Biochemist: How does the starting design, a 66-residue minibinder, sit on its target, a bacterial EVE domain-containing protein?

Target: MAYWLFKSEPGVWSWDDQVAKGDAGEEWDGVRNYQARNFMRDMAVGDRGFFYHSQAEKAVVGIVEVCAEAHPDSTTDDDRWDCVDIKAVKPLAQPVTLGQIKARDDLADMALVKSARLSVQPVTDAEWKIVCKMGGL

Starting binder: GSRREIIERFLKENPEIFESPDVDLMIIKIEKSDEFVEALGMDVDEDFSEEDYDIIEEAIEKRLSQ

This is the structural model for those sequences.
């Protein structure tokens, strides 16, 4: 099982929007970055991820699960772009802000801290456990 | 135009990009470059256009075919 992080603008697609899709999940469409697309191509069904609200909120708010492997992005005819499907699993008991993450030395190498333009990114097993604990899980 | 010239100049000035083992990794090095994003006048969170990727890929393929 691998762990990931998915950034979303909550004004466009919020955690609540993701929860409303239920067990069917939703395409993680609109990703137009080669590295992020490559990470999605590495995902397997059952992989888990953090749902991160960008913009003003800047916080991890929930856990998602990959429910479809990479396939063509339905929002474009350009065959460069693939996406996965994800579904909501559960919210964190409390949000974990980017500021809280940046305050921890043991998260200093986390891609969320180091890669501003990367909207889909890997999370190590160690980072996953730390952030889950910070979120009351 | 001007945008194509910026892209082509960046590739000429950064030949180490072509030391990457494949085209996919070359494109990733380009898209991660703060210098490139700044040269195009892009916001930090702005995506490259499909046309930008077309130009980048054409320039890479031209270089590799030489």
């Amino acid at each position: 099982m691998a762990y990931w992080l998915f950034k979303s603008e909550p004004g466009v697609w919020s955690w609540d929007d993701q929860v409303a899709k239920g067990d069917a999940g939703e395409e993680w469409d609109g990703v137009r970055n080669y590295q992020a697309r490559n990470f999605m191509r590495d995902m397997a069904v059952g992989d888990r991820g953090f749902f991160y609200h960008s913009q003003a909120e800047k916080a991890v708010v929930g856990i998602v699960e990959v429910c479809a492997e990479a396939h063509p992005d339905s929002t474009t005819d350009d065959d460069r772009w693939d996406c996965v499907d994800i579904k909501a699993v559960k919210p964190l008991a409390q949000p974990v802000t980017l500021g809280q993450i940046k305050a921890r030395d043991d998260l200093a190498d986390m891609a969320l801290v180091k890669s501003a333009r990367l909207s889909v990114q890997p999370v190590t097993d160690a980072e996953w456990k730390i952030v889950c604990k910070m979120g009351g899980l | 135009g001007s945008r194509r010239e910026i892209i082509e100049r960046f590739l000429k000035e950064n030949p180490e990009i072509f030391e990457s083992p494949d085209v996919d990794l070359m494109i990733i090095k380009i898209e991660k470059s703060d210098e490139f994003v700044e040269a195009l006048g892009m916001d930090v969170d702005e995506d490259f256009s499909e046309e930008d990727y077309d130009i980048i890929e054409e320039a890479i393929e031209k270089r590799l075919s030489q």

Structural biologist: Every structure and binding outcome here is a computational prediction, not a measurement. The binder's third helix lays Ile27, Ile28 and Glu31 against target Tyr34, while Asp24 pairs with target Arg37. Its fourth helix meets target Arg117. Its fifth also reaches Tyr34, along with the target loop carrying Asp78, Arg80 and Trp81.

Biochemist: In the first step, does asparagine in place of Ile28 make this a better binder?

Structural biologist: No, a far worse one is predicted. Ile28 rests against target Tyr34 and Gln35, and with asparagine the binder has no reliable placement. A polar amide probably suits that aromatic surface poorly.

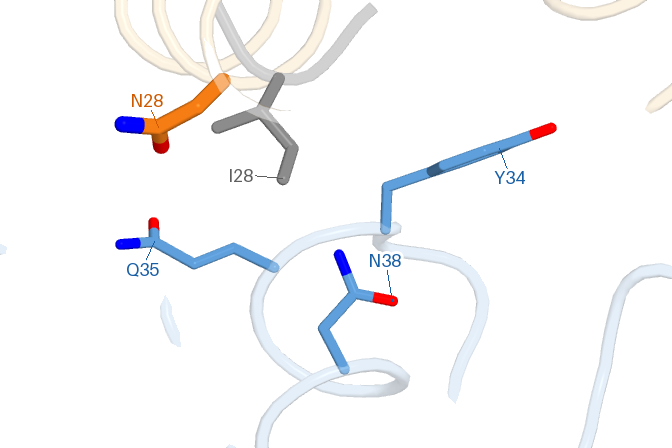
Asparagine (orange) in place of binder Ile28 (gray), with target Tyr34, Gln35 and Asn38 in blue. Only one of the repeated predictions is pictured each time, with dashes for its possible hydrogen bonds; the text follows the consensus of the predictions, so the two can differ.

Biochemist: Is the variant with valine in place of Ile28 a stronger binder?

Structural biologist: No, it is predicted to bind about as well. Valine still touches target Tyr34 and Gln35, suggesting that a smaller branched hydrocarbon is enough. Ile28 stays.

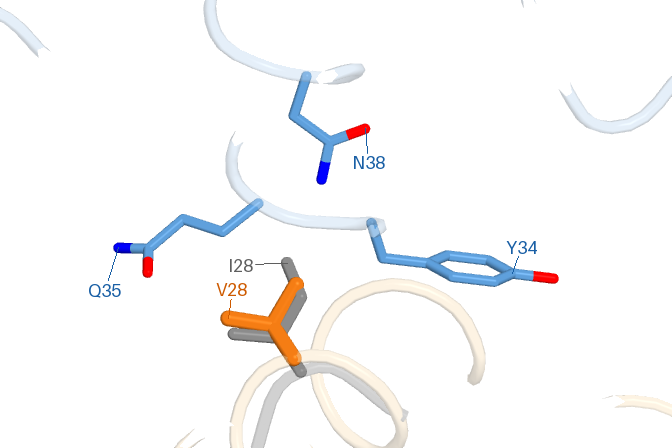
Valine in place of Ile28, with target Tyr34, Gln35 and Asn38.

Biochemist: Does it bind better with glutamine in place of Glu50 and leucine in place of Asp54?

Structural biologist: No, far worse, by prediction. In the fifth helix, Glu50 contacts target Thr76, Asp78 and Arg80, and Asp54 forms a salt bridge with Arg80. The variant cannot be placed with confidence. Losing the bridge may matter, but neither mutation is tested alone.

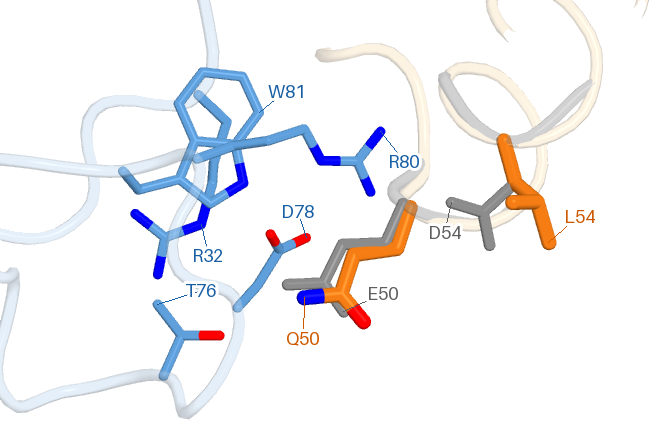
Glutamine and leucine in place of Glu50 and Asp54, overlaid on the earlier pose, with target Thr76, Asp78 and Arg80.

Biochemist: Is lysine in place of Leu25 expected to enhance or reduce affinity?

Structural biologist: It is expected to do neither. At this third-helix position, neither side chain keeps in touch with the target, which probably explains the indifference. Leu25 stays.

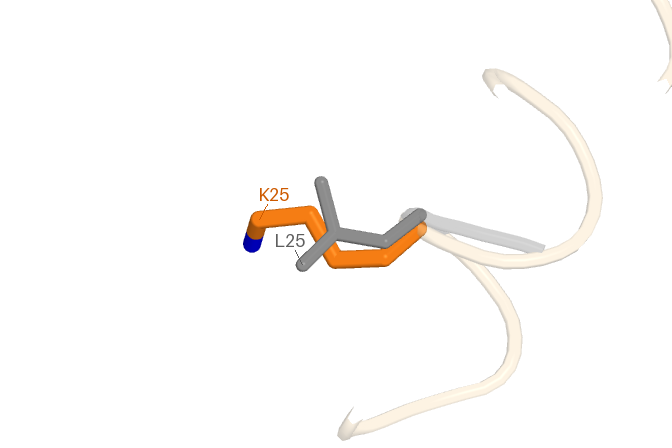
Lysine in place of Leu25, with no target residue near enough to draw.

Biochemist: Verdict on serine in place of Glu31?

Structural biologist: Predicted to be highly detrimental. Glu31 hydrogen-bonds to target Asn33 and to the backbone of Tyr34 and Gln35. Serine is presumably too short to reach them, and no convincing complex emerges.

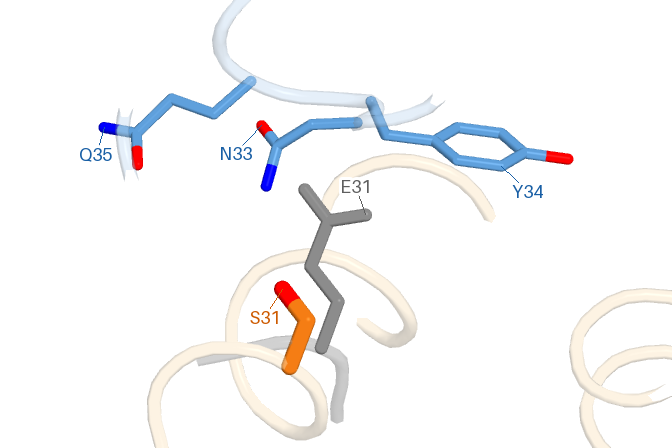
Serine in place of Glu31, with target Asn33, Tyr34 and Gln35.

Biochemist: Does isoleucine in place of Tyr53 push affinity up or down?

Structural biologist: Sharply down, in the prediction. From the fifth helix, Tyr53 lies against target Tyr34 and Trp81 and hydrogen-bonds to the backbone of Arg32. Isoleucine leaves the binder's position uncertain, perhaps because its side chain cannot make that bond.

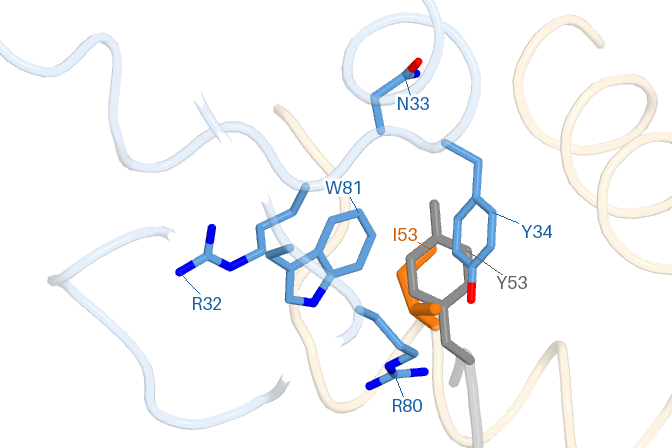
Isoleucine in place of Tyr53, with target Arg32, Tyr34 and Trp81.

Biochemist: Does phenylalanine in place of Glu31 make a better binder?

Structural biologist: No, a much worse one is predicted, with no dependable arrangement on the target. The ring cannot reproduce glutamate's hydrogen bonds to target Asn33 and the neighbouring backbone. The starting design remains the best so far.

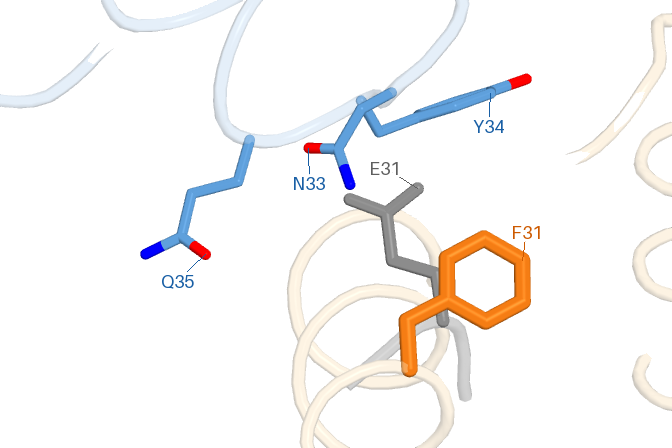
Phenylalanine in place of Glu31, with target Asn33, Tyr34 and Gln35.

Biochemist: Is the variant with glutamate in place of Asp24 stronger?

Structural biologist: Yes, it is predicted to be stronger. Glu24 keeps the salt bridge to target Arg37 and the hydrogen bond to Asn38, and now also leans on Tyr34. The extra methylene plausibly supplies that packing, although binder Glu31 loses its hydrogen bond to target Asn33. This becomes the best design so far.

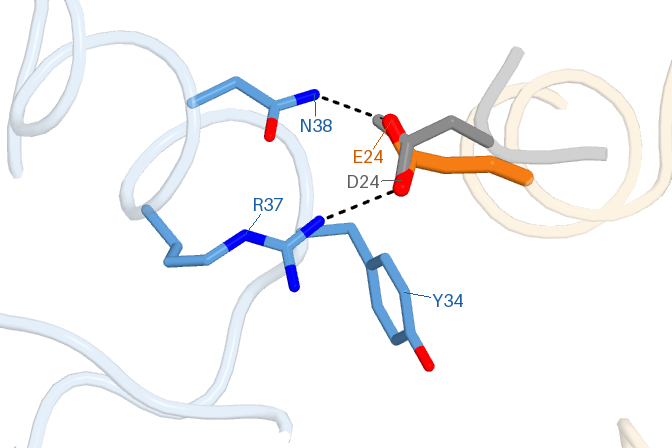
Glutamate in place of Asp24, with target Tyr34, Arg37 and Asn38.

Biochemist: Does that design bind better with tryptophan in place of Glu31?

Structural biologist: No, modelled binding is far worse. Glutamate fits against target Asn33 and Tyr34 and bonds to the backbone there, whereas tryptophan gives no trustworthy placement. The bulky indole seems a poor substitute for a carboxylate.

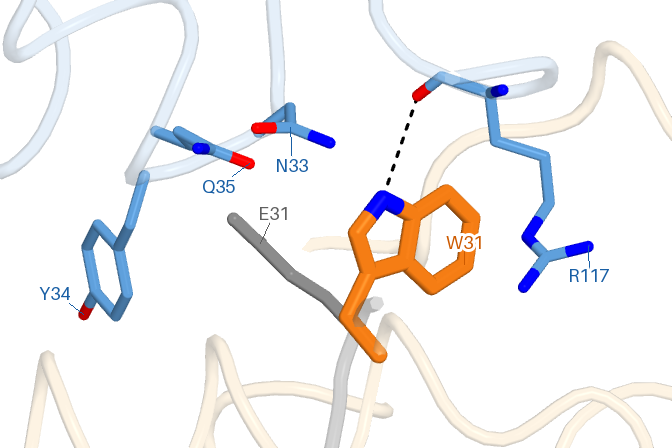
Tryptophan in place of Glu31, with target Asn33, Tyr34, Gln35 and Arg117.

Biochemist: Should glutamine in place of Tyr53 enhance or reduce affinity?

Structural biologist: Neither is expected. Glutamine preserves the hydrogen bond to the backbone of target Arg32 and the packing against Tyr34 and Trp81, while some contacts shift elsewhere. Given isoleucine's result, reach and hydrogen bonding may matter more here than an aromatic ring. Tyr53 stays.

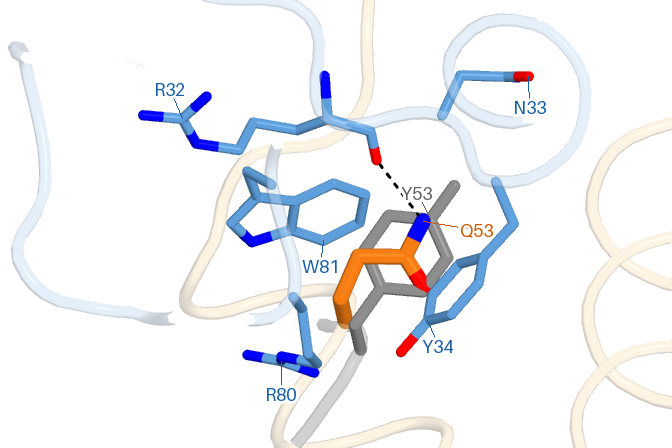
Glutamine in place of Tyr53, with target Arg32, Tyr34 and Trp81.

Biochemist: Verdict on phenylalanine in place of Glu31, now alongside Glu24?

Structural biologist: Detrimental, by prediction. Residue 31 still hydrogen-bonds to target Arg117 through its own backbone, but the packing on Asn33 and Tyr34 disappears, as do the bonds to the target's backbone. Glu31 stays.

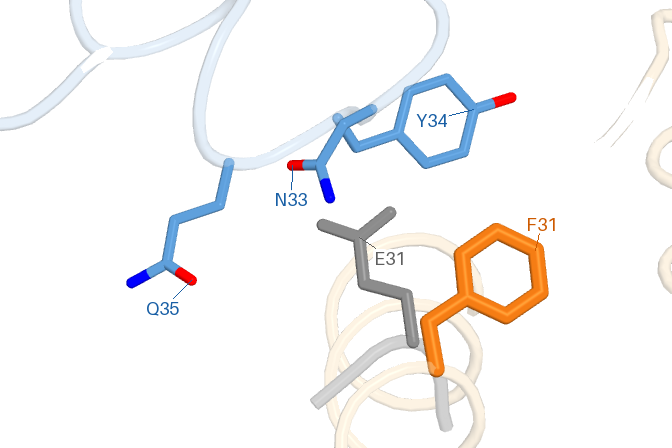
Phenylalanine in place of Glu31, with target Asn33, Tyr34 and Gln35.

Biochemist: Which way does glutamine in place of Glu31 push affinity?

Structural biologist: Far down, as computed. Glutamine retains contact with target Asn33 and Arg117, but loses the packing on Tyr34 and the bonds to the backbone of Tyr34 and Gln35. Since its size is similar, I infer that the carboxylate matters, with both oxygens able to accept hydrogen bonds from backbone NH groups.

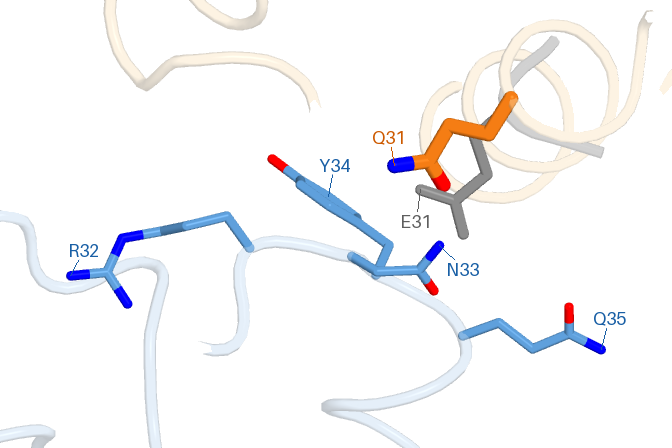
Glutamine in place of Glu31, with target Asn33, Tyr34 and Gln35.

Biochemist: Do tyrosine in place of Glu31 and aspartate in place of Lys32 make a better binder?

Structural biologist: No, a far worse one is predicted. Tyrosine gains contacts with target Arg117 but gives up the backbone of Tyr34 and Gln35. Lys32 rests on target Gln35, which aspartate only grazes, and binder Asp34 loses its salt bridge to Arg117. Either mutation could contribute.

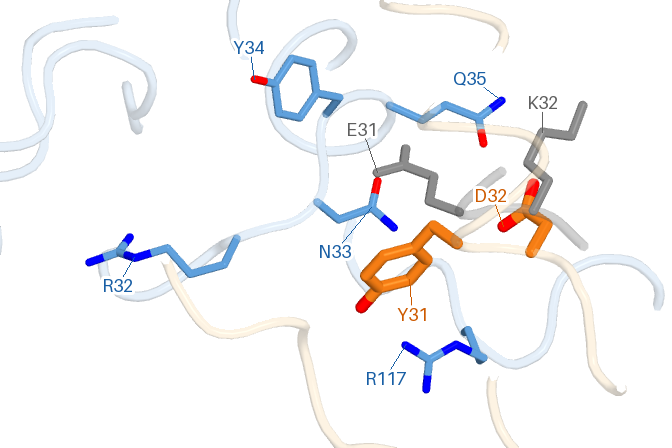
Tyrosine and aspartate in place of Glu31 and Lys32, with target Asn33, Gln35 and Arg117.

Biochemist: Is the binder stronger with asparagine in place of Val37 and arginine in place of Glu50?

Structural biologist: Yes, it is predicted to be far stronger. In the fourth helix, Asn37 lies against target Arg117, as valine does. Arg50 keeps the hydrogen bond to target Thr76, loses glutamate's salt bridge to Arg32, and pairs with Asp77 and Asp78. Binder Val44 also reaches Arg117. This step alone cannot divide the credit, and both mutations enter the best design so far.

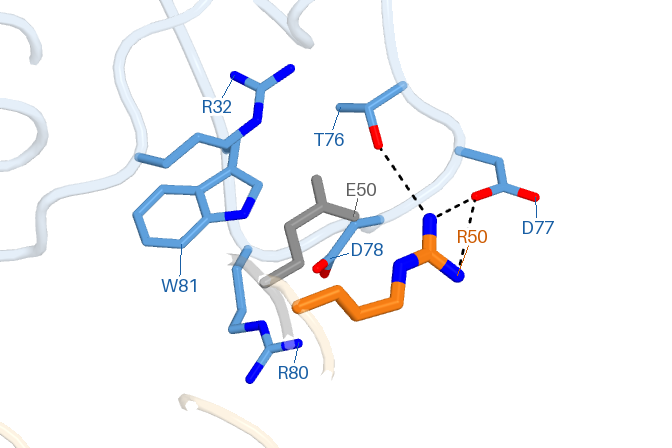
Arginine in place of Glu50, with target Arg32, Thr76, Asp77 and Asp78.

Biochemist: Does it bind better with threonine in place of Ile28?

Structural biologist: No, predicted binding is much worse. Isoleucine's packing against target Tyr34 and Gln35 gives way to an ill-defined complex. Threonine is shaped like the tolerated valine, so polarity is the likely problem, as with asparagine.

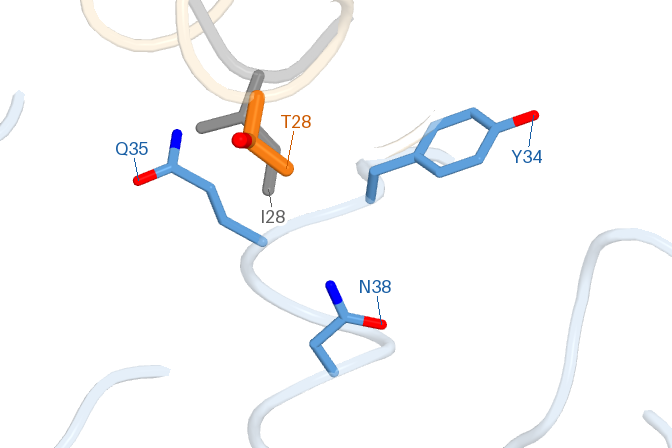
Threonine in place of Ile28, with target Tyr34, Gln35 and Asn38.

Biochemist: Is glutamate in place of Arg50, a reversion, expected to enhance or reduce affinity?

Structural biologist: It is expected to enhance it. Glu50 gives up the bridges to target Asp77 and Asp78, but regains Arg32, hydrogen-bonds through its backbone to Arg80 and touches Trp81. Those gains apparently outweigh the like charge of nearby Asp78. This becomes the best design so far.

It also isolates Asn37, now the only difference from the design carrying just Glu24. The large predicted gain therefore belongs to asparagine, although its own contacts do not explain why.

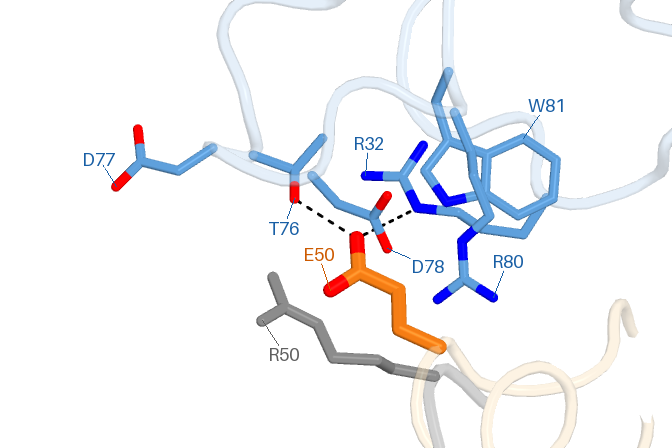
Glutamate in place of Arg50, with target Arg32, Asp78, Arg80 and Trp81.

Biochemist: Verdict on histidine in place of Glu50 with valine in place of Glu57?

Structural biologist: Strongly detrimental, in the prediction. Of Glu50's contacts, histidine keeps only the packing against target Asp78. Further along the fifth helix, Glu57 hydrogen-bonds to target Tyr34 and bridges to Arg80, while valine merely brushes Arg80. Losing either acid could be costly, and neither mutation is kept.

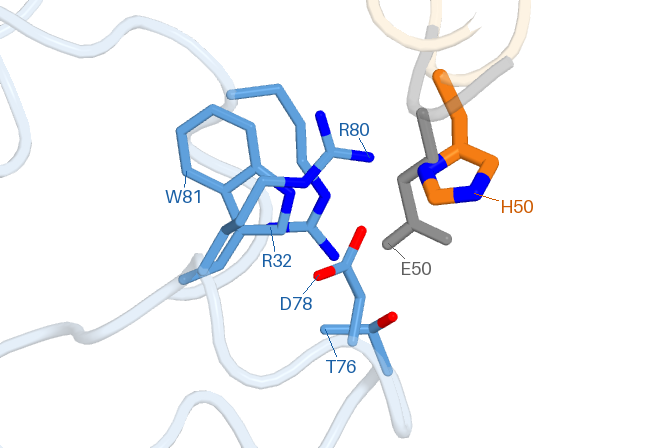
Histidine in place of Glu50, with target Arg32, Asp78 and Arg80.

Biochemist: Do tryptophan in place of Glu24 and phenylalanine in place of Glu31 push affinity up or down?

Structural biologist: Steeply down, as modelled. The glutamates engage target Arg37, Asn38 and the backbone around Tyr34, and with rings replacing both, no credible binding position is found. Phenylalanine already fares poorly alone, so tryptophan's share is unknown.

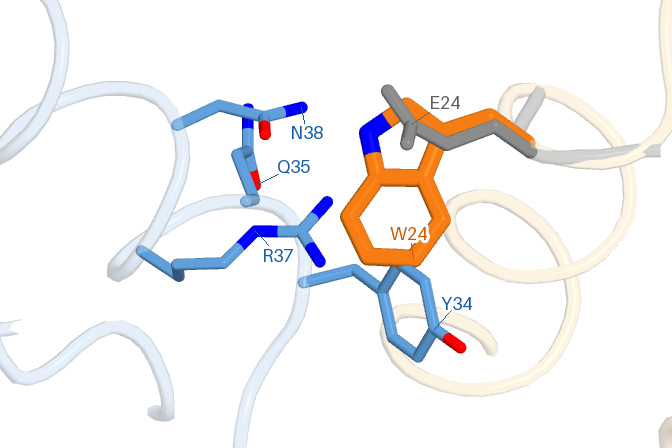
Tryptophan in place of Glu24, overlaid on the earlier pose, with target Tyr34, Arg37 and Asn38.

Biochemist: Which design is best overall?

Structural biologist: The one with glutamate in place of Asp24 and asparagine in place of Val37. It is predicted to bind far better than the start, with a confidently modelled interface.

Its sequence: GSRREIIERFLKENPEIFESPDVELMIIKIEKSDEFNEALGMDVDEDFSEEDYDIIEEAIEKRLSQ

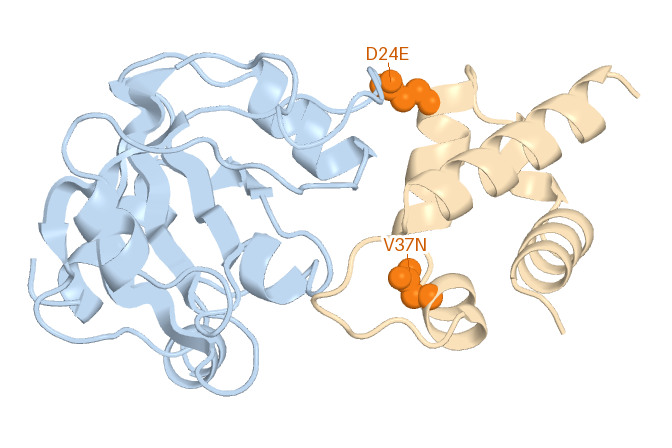
The whole final complex, with the target pale blue, the binder pale orange and the side chains that differ from the start as orange spheres.

Biochemist: So what does this target want from a binder?

Structural biologist: The predictions favor nonpolar packing on target Tyr34, surrounded by well-placed acids. On the binder's third helix, that means keeping Ile27, with isoleucine or valine at 28. Glutamate at 24 reaches both target Arg37 and Tyr34, and glutamate at 31 bonds to the target's backbone, where every replacement tried fares worse.

Facing target Arg117, they favor asparagine over valine at binder position 37, next to the salt bridge from Asp34. In the fifth helix, position 53 suits a side chain that both packs and hydrogen-bonds, such as tyrosine or glutamine, and position 50 prefers glutamate to arginine. Binder Asp54 and Glu57 pair with target Arg80, though their importance is inferred only from double mutations.

The predictions argue against polar residues at 28, rings or neutral substitutes at 31, isoleucine at 53, and stripping the acids that face target Arg32 and Arg80.